The target is thymidine kinase from Rhodothermus sp.: MPMEPLILRHGGSVGWIEVICGSMFSGKTEELIRRLRRAQIARQRVEVFKPRMDRRYSETDVVSHDENALRSTPVDSAEQILLLADSADVVGIDEAQFFDMTLVDVCQQLANDGKRVIVAGLDQEYMGRPLEPMPQFMAVAEYVTKLHAICAVCGAPANHSQRLTDEEGRVVLGAADRYEPRCRRCFQPPRPTSTSSLKAPAPAATAPRPELP

The starting design is a minibinder of 70 residues: GLSRAAQHLIPLADVFWDKLGGLSEEDFEEFLKNIPDASEEEQVQEFVDFFRKHGVSEEIIQEMVREALQ

The site has two main parts. A target helix presents the positive charges of Arg34, Arg35 and Arg38 beside nonpolar Ile41 and Ala42, while neighboring strands present Trp16, Glu18, Arg116 and Tyr143. The binder's first helix spans both parts, and its second lies against the target helix. All structures and binding effects described here are computed, not measured. Each candidate is made from the template, the best design so far.

The first candidate changes leucine 32 to phenylalanine, where the binder's second helix rests on target Arg38. The binder with this change is predicted to underperform the template by a wide margin. It cannot be placed reliably on the target, perhaps because a rigid ring fits poorly in the leucine's space.

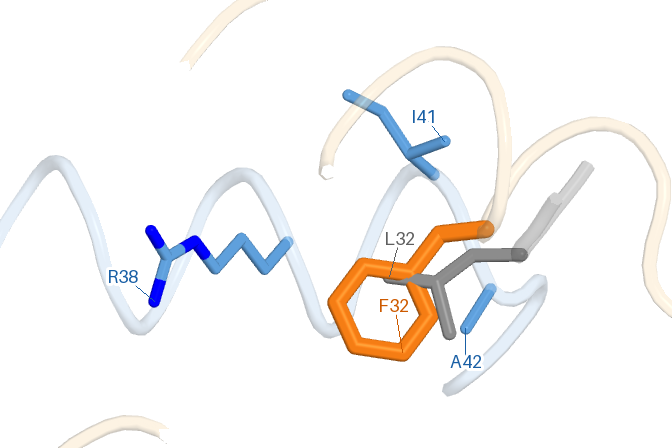
Leucine 32 to phenylalanine near target Arg38, Ile41 and Ala42, with the old side chain gray, the new one orange and target residues blue. Each close-up shows one of several predicted models, with close polar atoms joined by dashes; the description keeps to bonds found in a majority of the models.

Binder Asp18, in the first helix, has no lasting contact with the target. If we change aspartate 18 to alanine, predicted binding holds steady. Alanine finds no partner either, which suggests that the charge is dispensable, and the template stays.

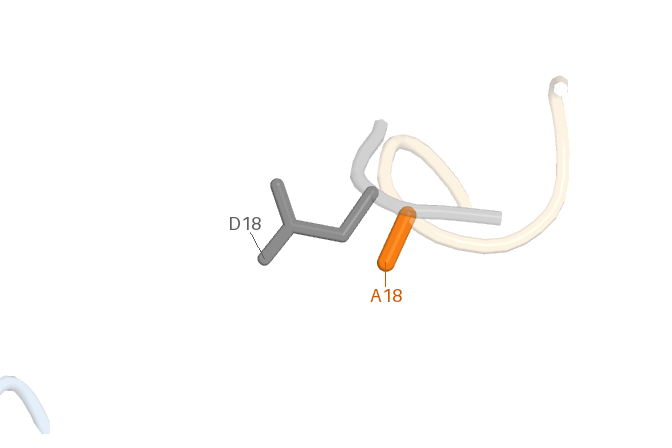
Aspartate 18 to alanine, with no target residue close enough to draw.

Glutamate 41 to methionine alters a third-helix position that also lacks a stable contact. After this change, the binder is predicted to bind more loosely. Methionine does not engage the target, and the small rearrangements elsewhere offer no clear explanation.

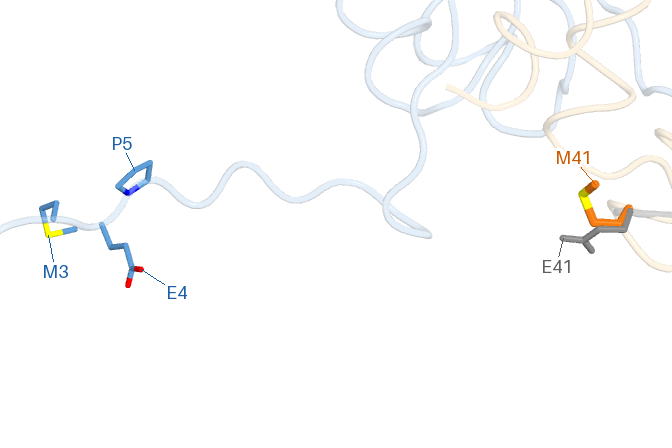
Glutamate 41 to methionine, with target Met3, Glu4 and Pro5.

Leucine 12 to methionine replaces a first-helix side chain lying against target Tyr143. The resulting binder is predicted to match the template and is not kept. Although the binder shifts, methionine meets the same ring, so either nonpolar chain seems adequate.

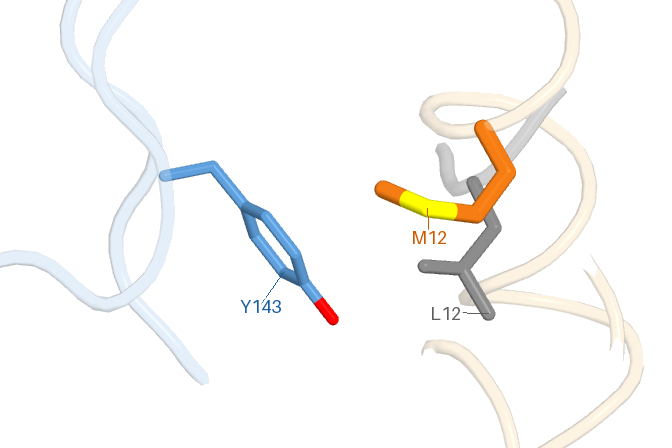
Leucine 12 to methionine beside target Tyr143.

Binder Pro11 sits within the first helix, touching target Trp16 and Arg116. Changing proline 11 to tyrosine gives tighter predicted binding, and this candidate becomes the template. The binder repositions, with tyrosine against target Glu18 and Tyr143. The gain may come from that packing or from removing proline, which cannot donate a helical backbone hydrogen bond.

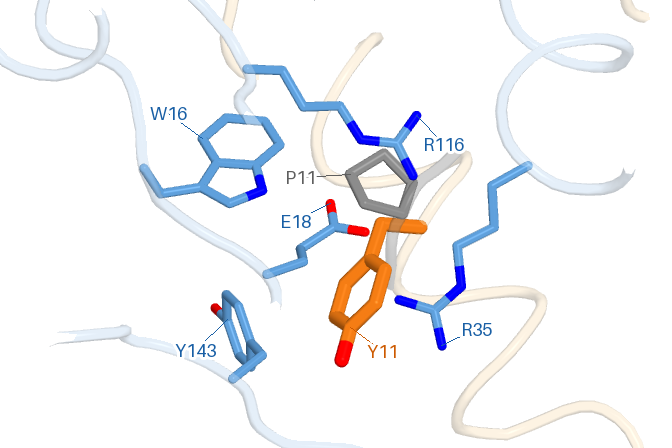
Proline 11 to tyrosine among target Trp16, Glu18, Arg116 and Tyr143.

The next candidate combines tyrosine 11 to valine, glutamate 29 to tyrosine and glutamate 67 to glycine. The outgoing tyrosine meets target Glu18 and Tyr143, Glu29 touches target Ile41, and Glu67 hydrogen-bonds to Tyr143 from the fourth helix. After these changes, binding is expected to weaken. Val11 and Tyr29 both find packing partners, but target Tyr143 loses its hydrogen bonds to binder positions 67 and 8. That loss is a plausible cause, though no single change can be blamed.

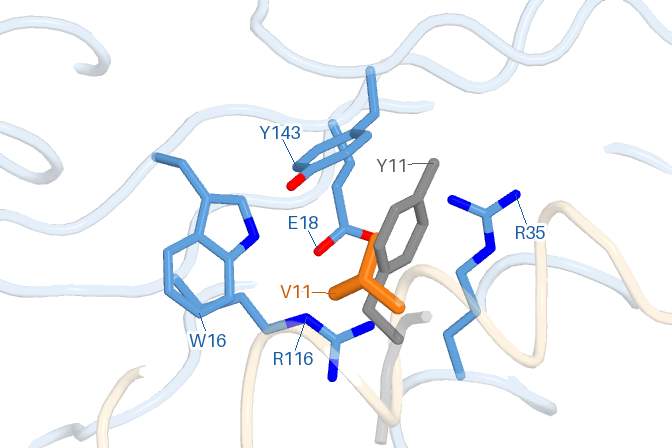
Tyrosine 11 to valine among target Trp16, Glu18, Arg116 and Tyr143.

Histidine 8 to tryptophan replaces a first-helix residue that touches target Trp16 and Tyr143 and hydrogen-bonds to the latter. This binder is predicted to underperform the template. Tryptophan keeps the Trp16 contact but loses Tyr143, suggesting that the smaller, polar ring better bridges these aromatics.

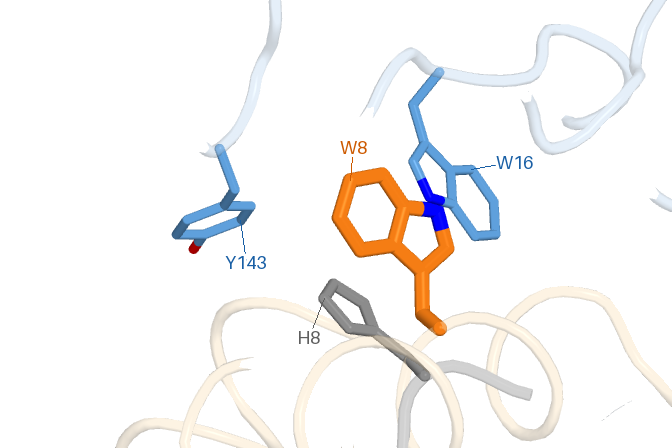
Histidine 8 to tryptophan beside target Trp16 and Tyr143.

Arginine 4 to phenylalanine, isoleucine 10 to phenylalanine and aspartate 14 to glutamate come together in the first helix. Arg4 hydrogen-bonds to the backbone of target Val14, Ile10 grazes the target, and Asp14 pairs with target Arg34 and Arg38. If we introduce all three, modelled binding is much looser. Both rings find surfaces to lie on, but the backbone bond disappears, and Glu14 pairs with target Arg38 and Arg116. Lost hydrogen bonding and added bulk may both contribute.

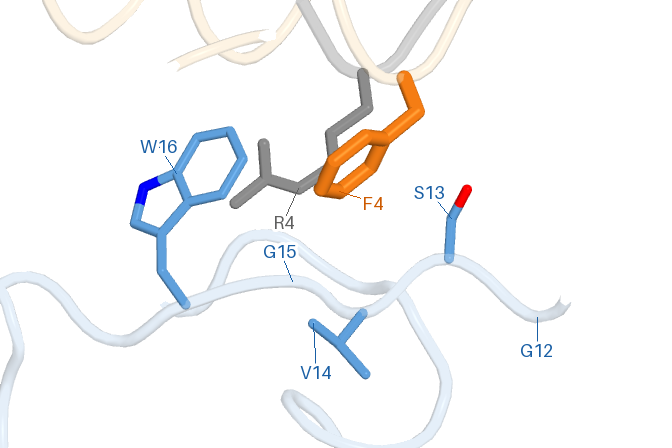
Arginine 4 to phenylalanine near target Ser13, Val14 and Trp16.

In the current template, binder Leu32 touches target Ala42. After changing leucine 32 to methionine, the binder is expected to bind more loosely. Methionine reaches target Arg38 and Ile41 as well as Ala42, so lost contact is not the explanation. Its more flexible chain may cost more to hold in place.

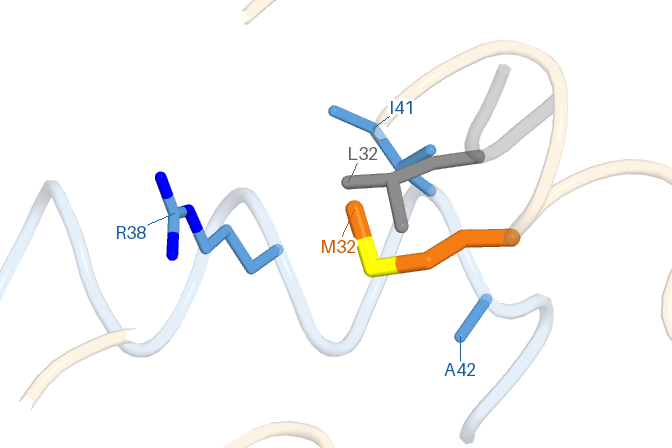
Leucine 32 to methionine near target Arg38, Ile41 and Ala42.

Tryptophan 17 to phenylalanine shrinks a first-helix ring that only brushes target Arg38. The binder with this change matches the template in predicted affinity and is set aside. Phenylalanine makes no lasting contact, while binder Asp18 gains a salt bridge to target Arg34. The larger ring apparently adds little here.

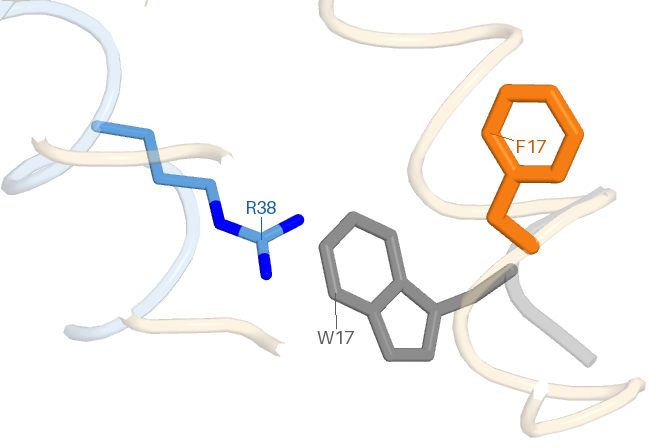
Tryptophan 17 to phenylalanine near target Arg38.

Phenylalanine 28 to glutamate, glutamate 29 to valine and leucine 32 to tryptophan remodel the second helix where it meets target Arg38, Ile41 and Ala42, respectively. Together they give looser predicted binding. The binder shifts, Trp32 lies on target Ile41 and Ala42, and Val29 scarcely reaches Ile41. Glu28 gains a salt bridge to target Arg38 as binder Glu25 loses its own, so the added acid may merely displace an existing partner. The individual effects remain unresolved.

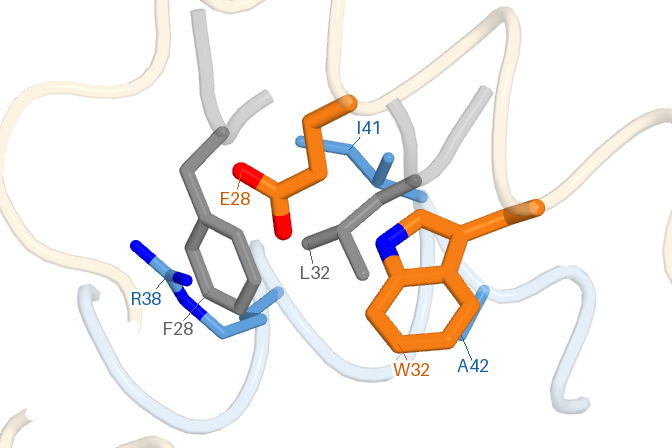
Leucine 32 to tryptophan and phenylalanine 28 to glutamate near target Arg38, Ile41 and Ala42.

Glutamate 25 to aspartate shortens the second-helix acid that pairs with target Arg38. After this change, the binder is expected to bind more tightly, and it becomes the template. The salt bridge persists, while binder Asp14 gains one with target Arg116 and binder Tyr11 reaches target Trp16. A shorter chain may hold the same pairing with less loss of freedom.

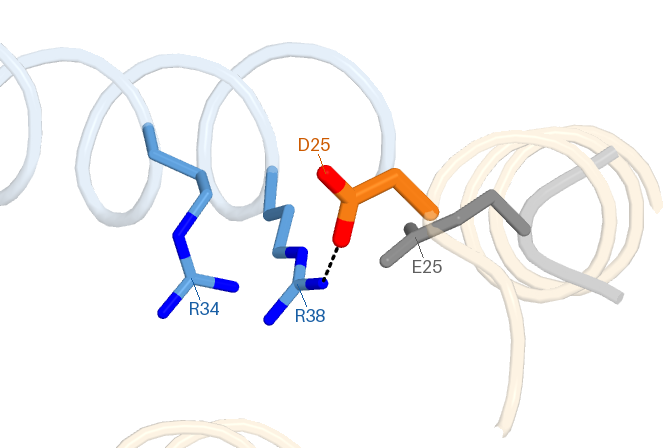
Glutamate 25 to aspartate beside target Arg34 and Arg38.

Isoleucine 10 to leucine moves the branch point of a side chain that skims target Ala42, Gln44 and Arg116. This binder is predicted to match the template, which stays. Leucine settles against target Arg38 and Ala39, but losses elsewhere, including the bridge from binder Asp14 to target Arg116, may offset that packing.

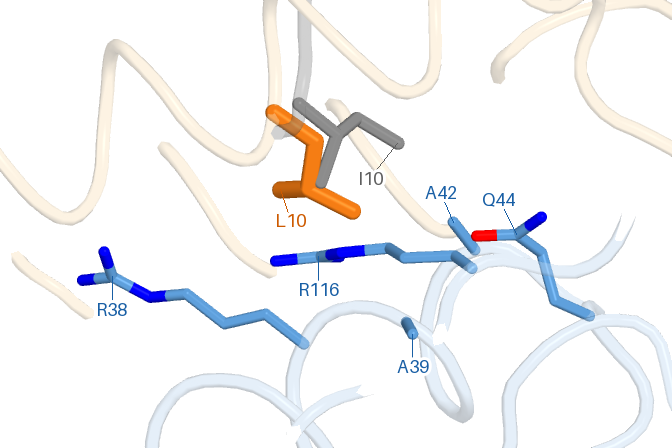
Isoleucine 10 to leucine among target Arg38, Ala39, Ala42, Gln44 and Arg116.

Binder Pro36, in the second helix, has no stable target partner. If we change proline 36 to valine, computed binding stays level, and the template is unchanged. Valine reaches target Ala42 and Arg43, but binder Lys33 loses its backbone hydrogen bond to Arg43, possibly an even trade.

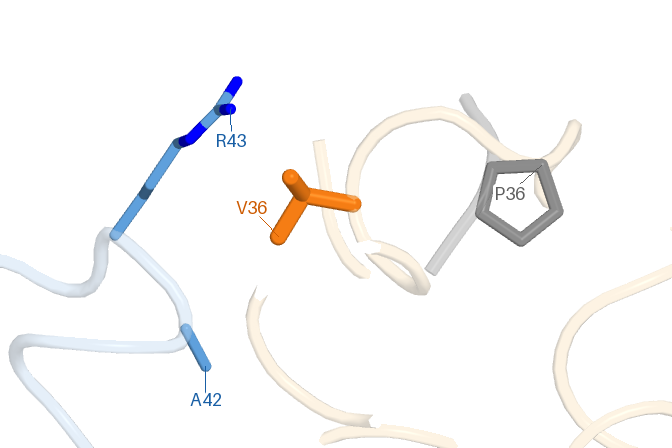
Proline 36 to valine near target Ala42 and Arg43, with the old binder superimposed on the new pose.

Another candidate joins isoleucine 10 to leucine, tyrosine 11 to alanine and proline 36 to valine. Of the old residues, only Tyr11 is well engaged, against target Trp16, Glu18 and Arg116. After these changes, the binder is predicted to bind far more tightly, and all three enter the template. Leu10 meets target Arg38, Ala11 meets target Trp16 and Arg116, and Val36 meets target Ala42 and Arg43. Binder His8 also regains its hydrogen bond to target Tyr143. Since the leucine and valine were each neutral alone, small, helix-favoring alanine may let the interface settle, but it is untested alone and may need the other two.

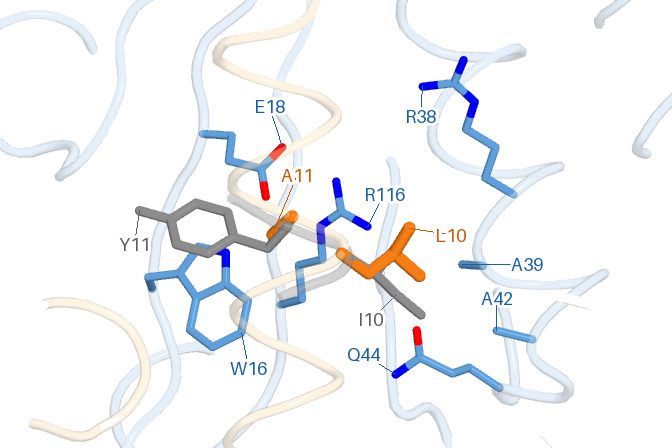
Tyrosine 11 to alanine and isoleucine 10 to leucine near target Trp16, Glu18, Arg38 and Arg116.

Valine 15 to glutamine is then combined with two reversions, aspartate 25 to glutamate and valine 36 to proline. Val15 lies against target Glu18 and Tyr143, Asp25 pairs with target Arg38, and Val36 touches target Ala42 and Arg43. This binder is predicted to fall slightly short of the template. Gln15 hydrogen-bonds to target Glu18 and Thr145, and Glu25 pairs with target Arg34 and Arg38, but Pro36 hardly reaches the target. The added polar contacts may not repay the cost of shedding water and losing packing.

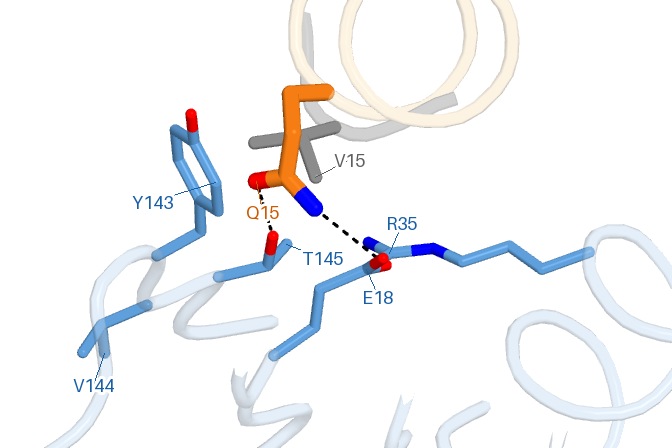
Valine 15 to glutamine near target Glu18, Tyr143 and Thr145.

Valine 36 to tryptophan enlarges the side chain resting on target Ala42 and Arg43. If we introduce it, predicted binding is about the same, so valine stays. Tryptophan keeps both contacts and hydrogen-bonds to the backbone of Ala42, suggesting that this spot accepts bulk without rewarding it.

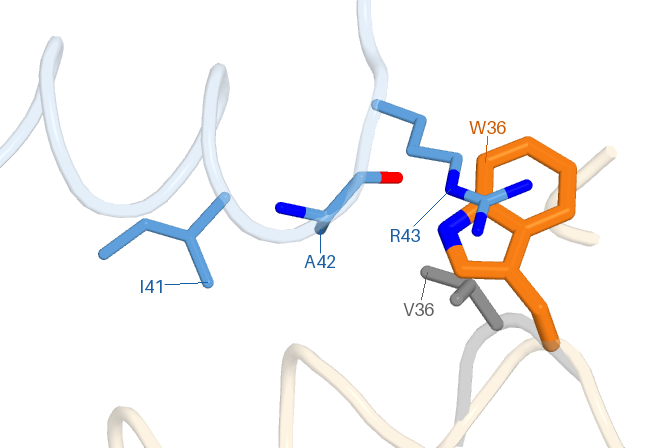
Valine 36 to tryptophan beside target Ile41, Ala42 and Arg43.

The best design overall carries isoleucine 10 to leucine, proline 11 to alanine, glutamate 25 to aspartate and proline 36 to valine. Its interface is modelled with confidence, and it is predicted to bind far better than the starting design.

Its sequence is: GLSRAAQHLLALADVFWDKLGGLSDEDFEEFLKNIVDASEEEQVQEFVDFFRKHGVSEEIIQEMVREALQ

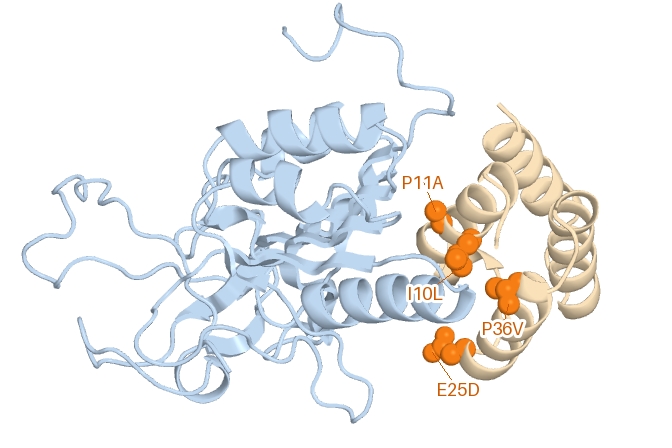
The final complex, with the target pale blue, the binder pale orange and side chains that differ from the start as orange spheres.

Against this target, the predictions favor a binder that meets the arginines with both charge and packing. Binder Asp14 pairs with target Arg38 and Arg116, and at position 25 aspartate is preferred to glutamate as a partner for Arg38. Binder Leu10, Trp17, Phe28 and Leu32 pack around that same arginine. Further along, binder Val36 covers target Ala42 and Arg43, and binder Asp37 pairs with the latter.

Over the target's strands, the predictions favor a compact helical face: histidine at binder position 8, alanine at 11 in the company of Leu10 and Val36, and nonpolar chains at 12 and 15. Binder His8 and Glu67 hydrogen-bond to target Tyr143, while binder Arg4 reaches the target backbone. The predictions disfavor proline at 11, tryptophan at 8, bulkier or more flexible replacements for Leu32, and the combinations that remove Arg4 or Glu67. Extra contacts alone do not reliably improve predicted binding.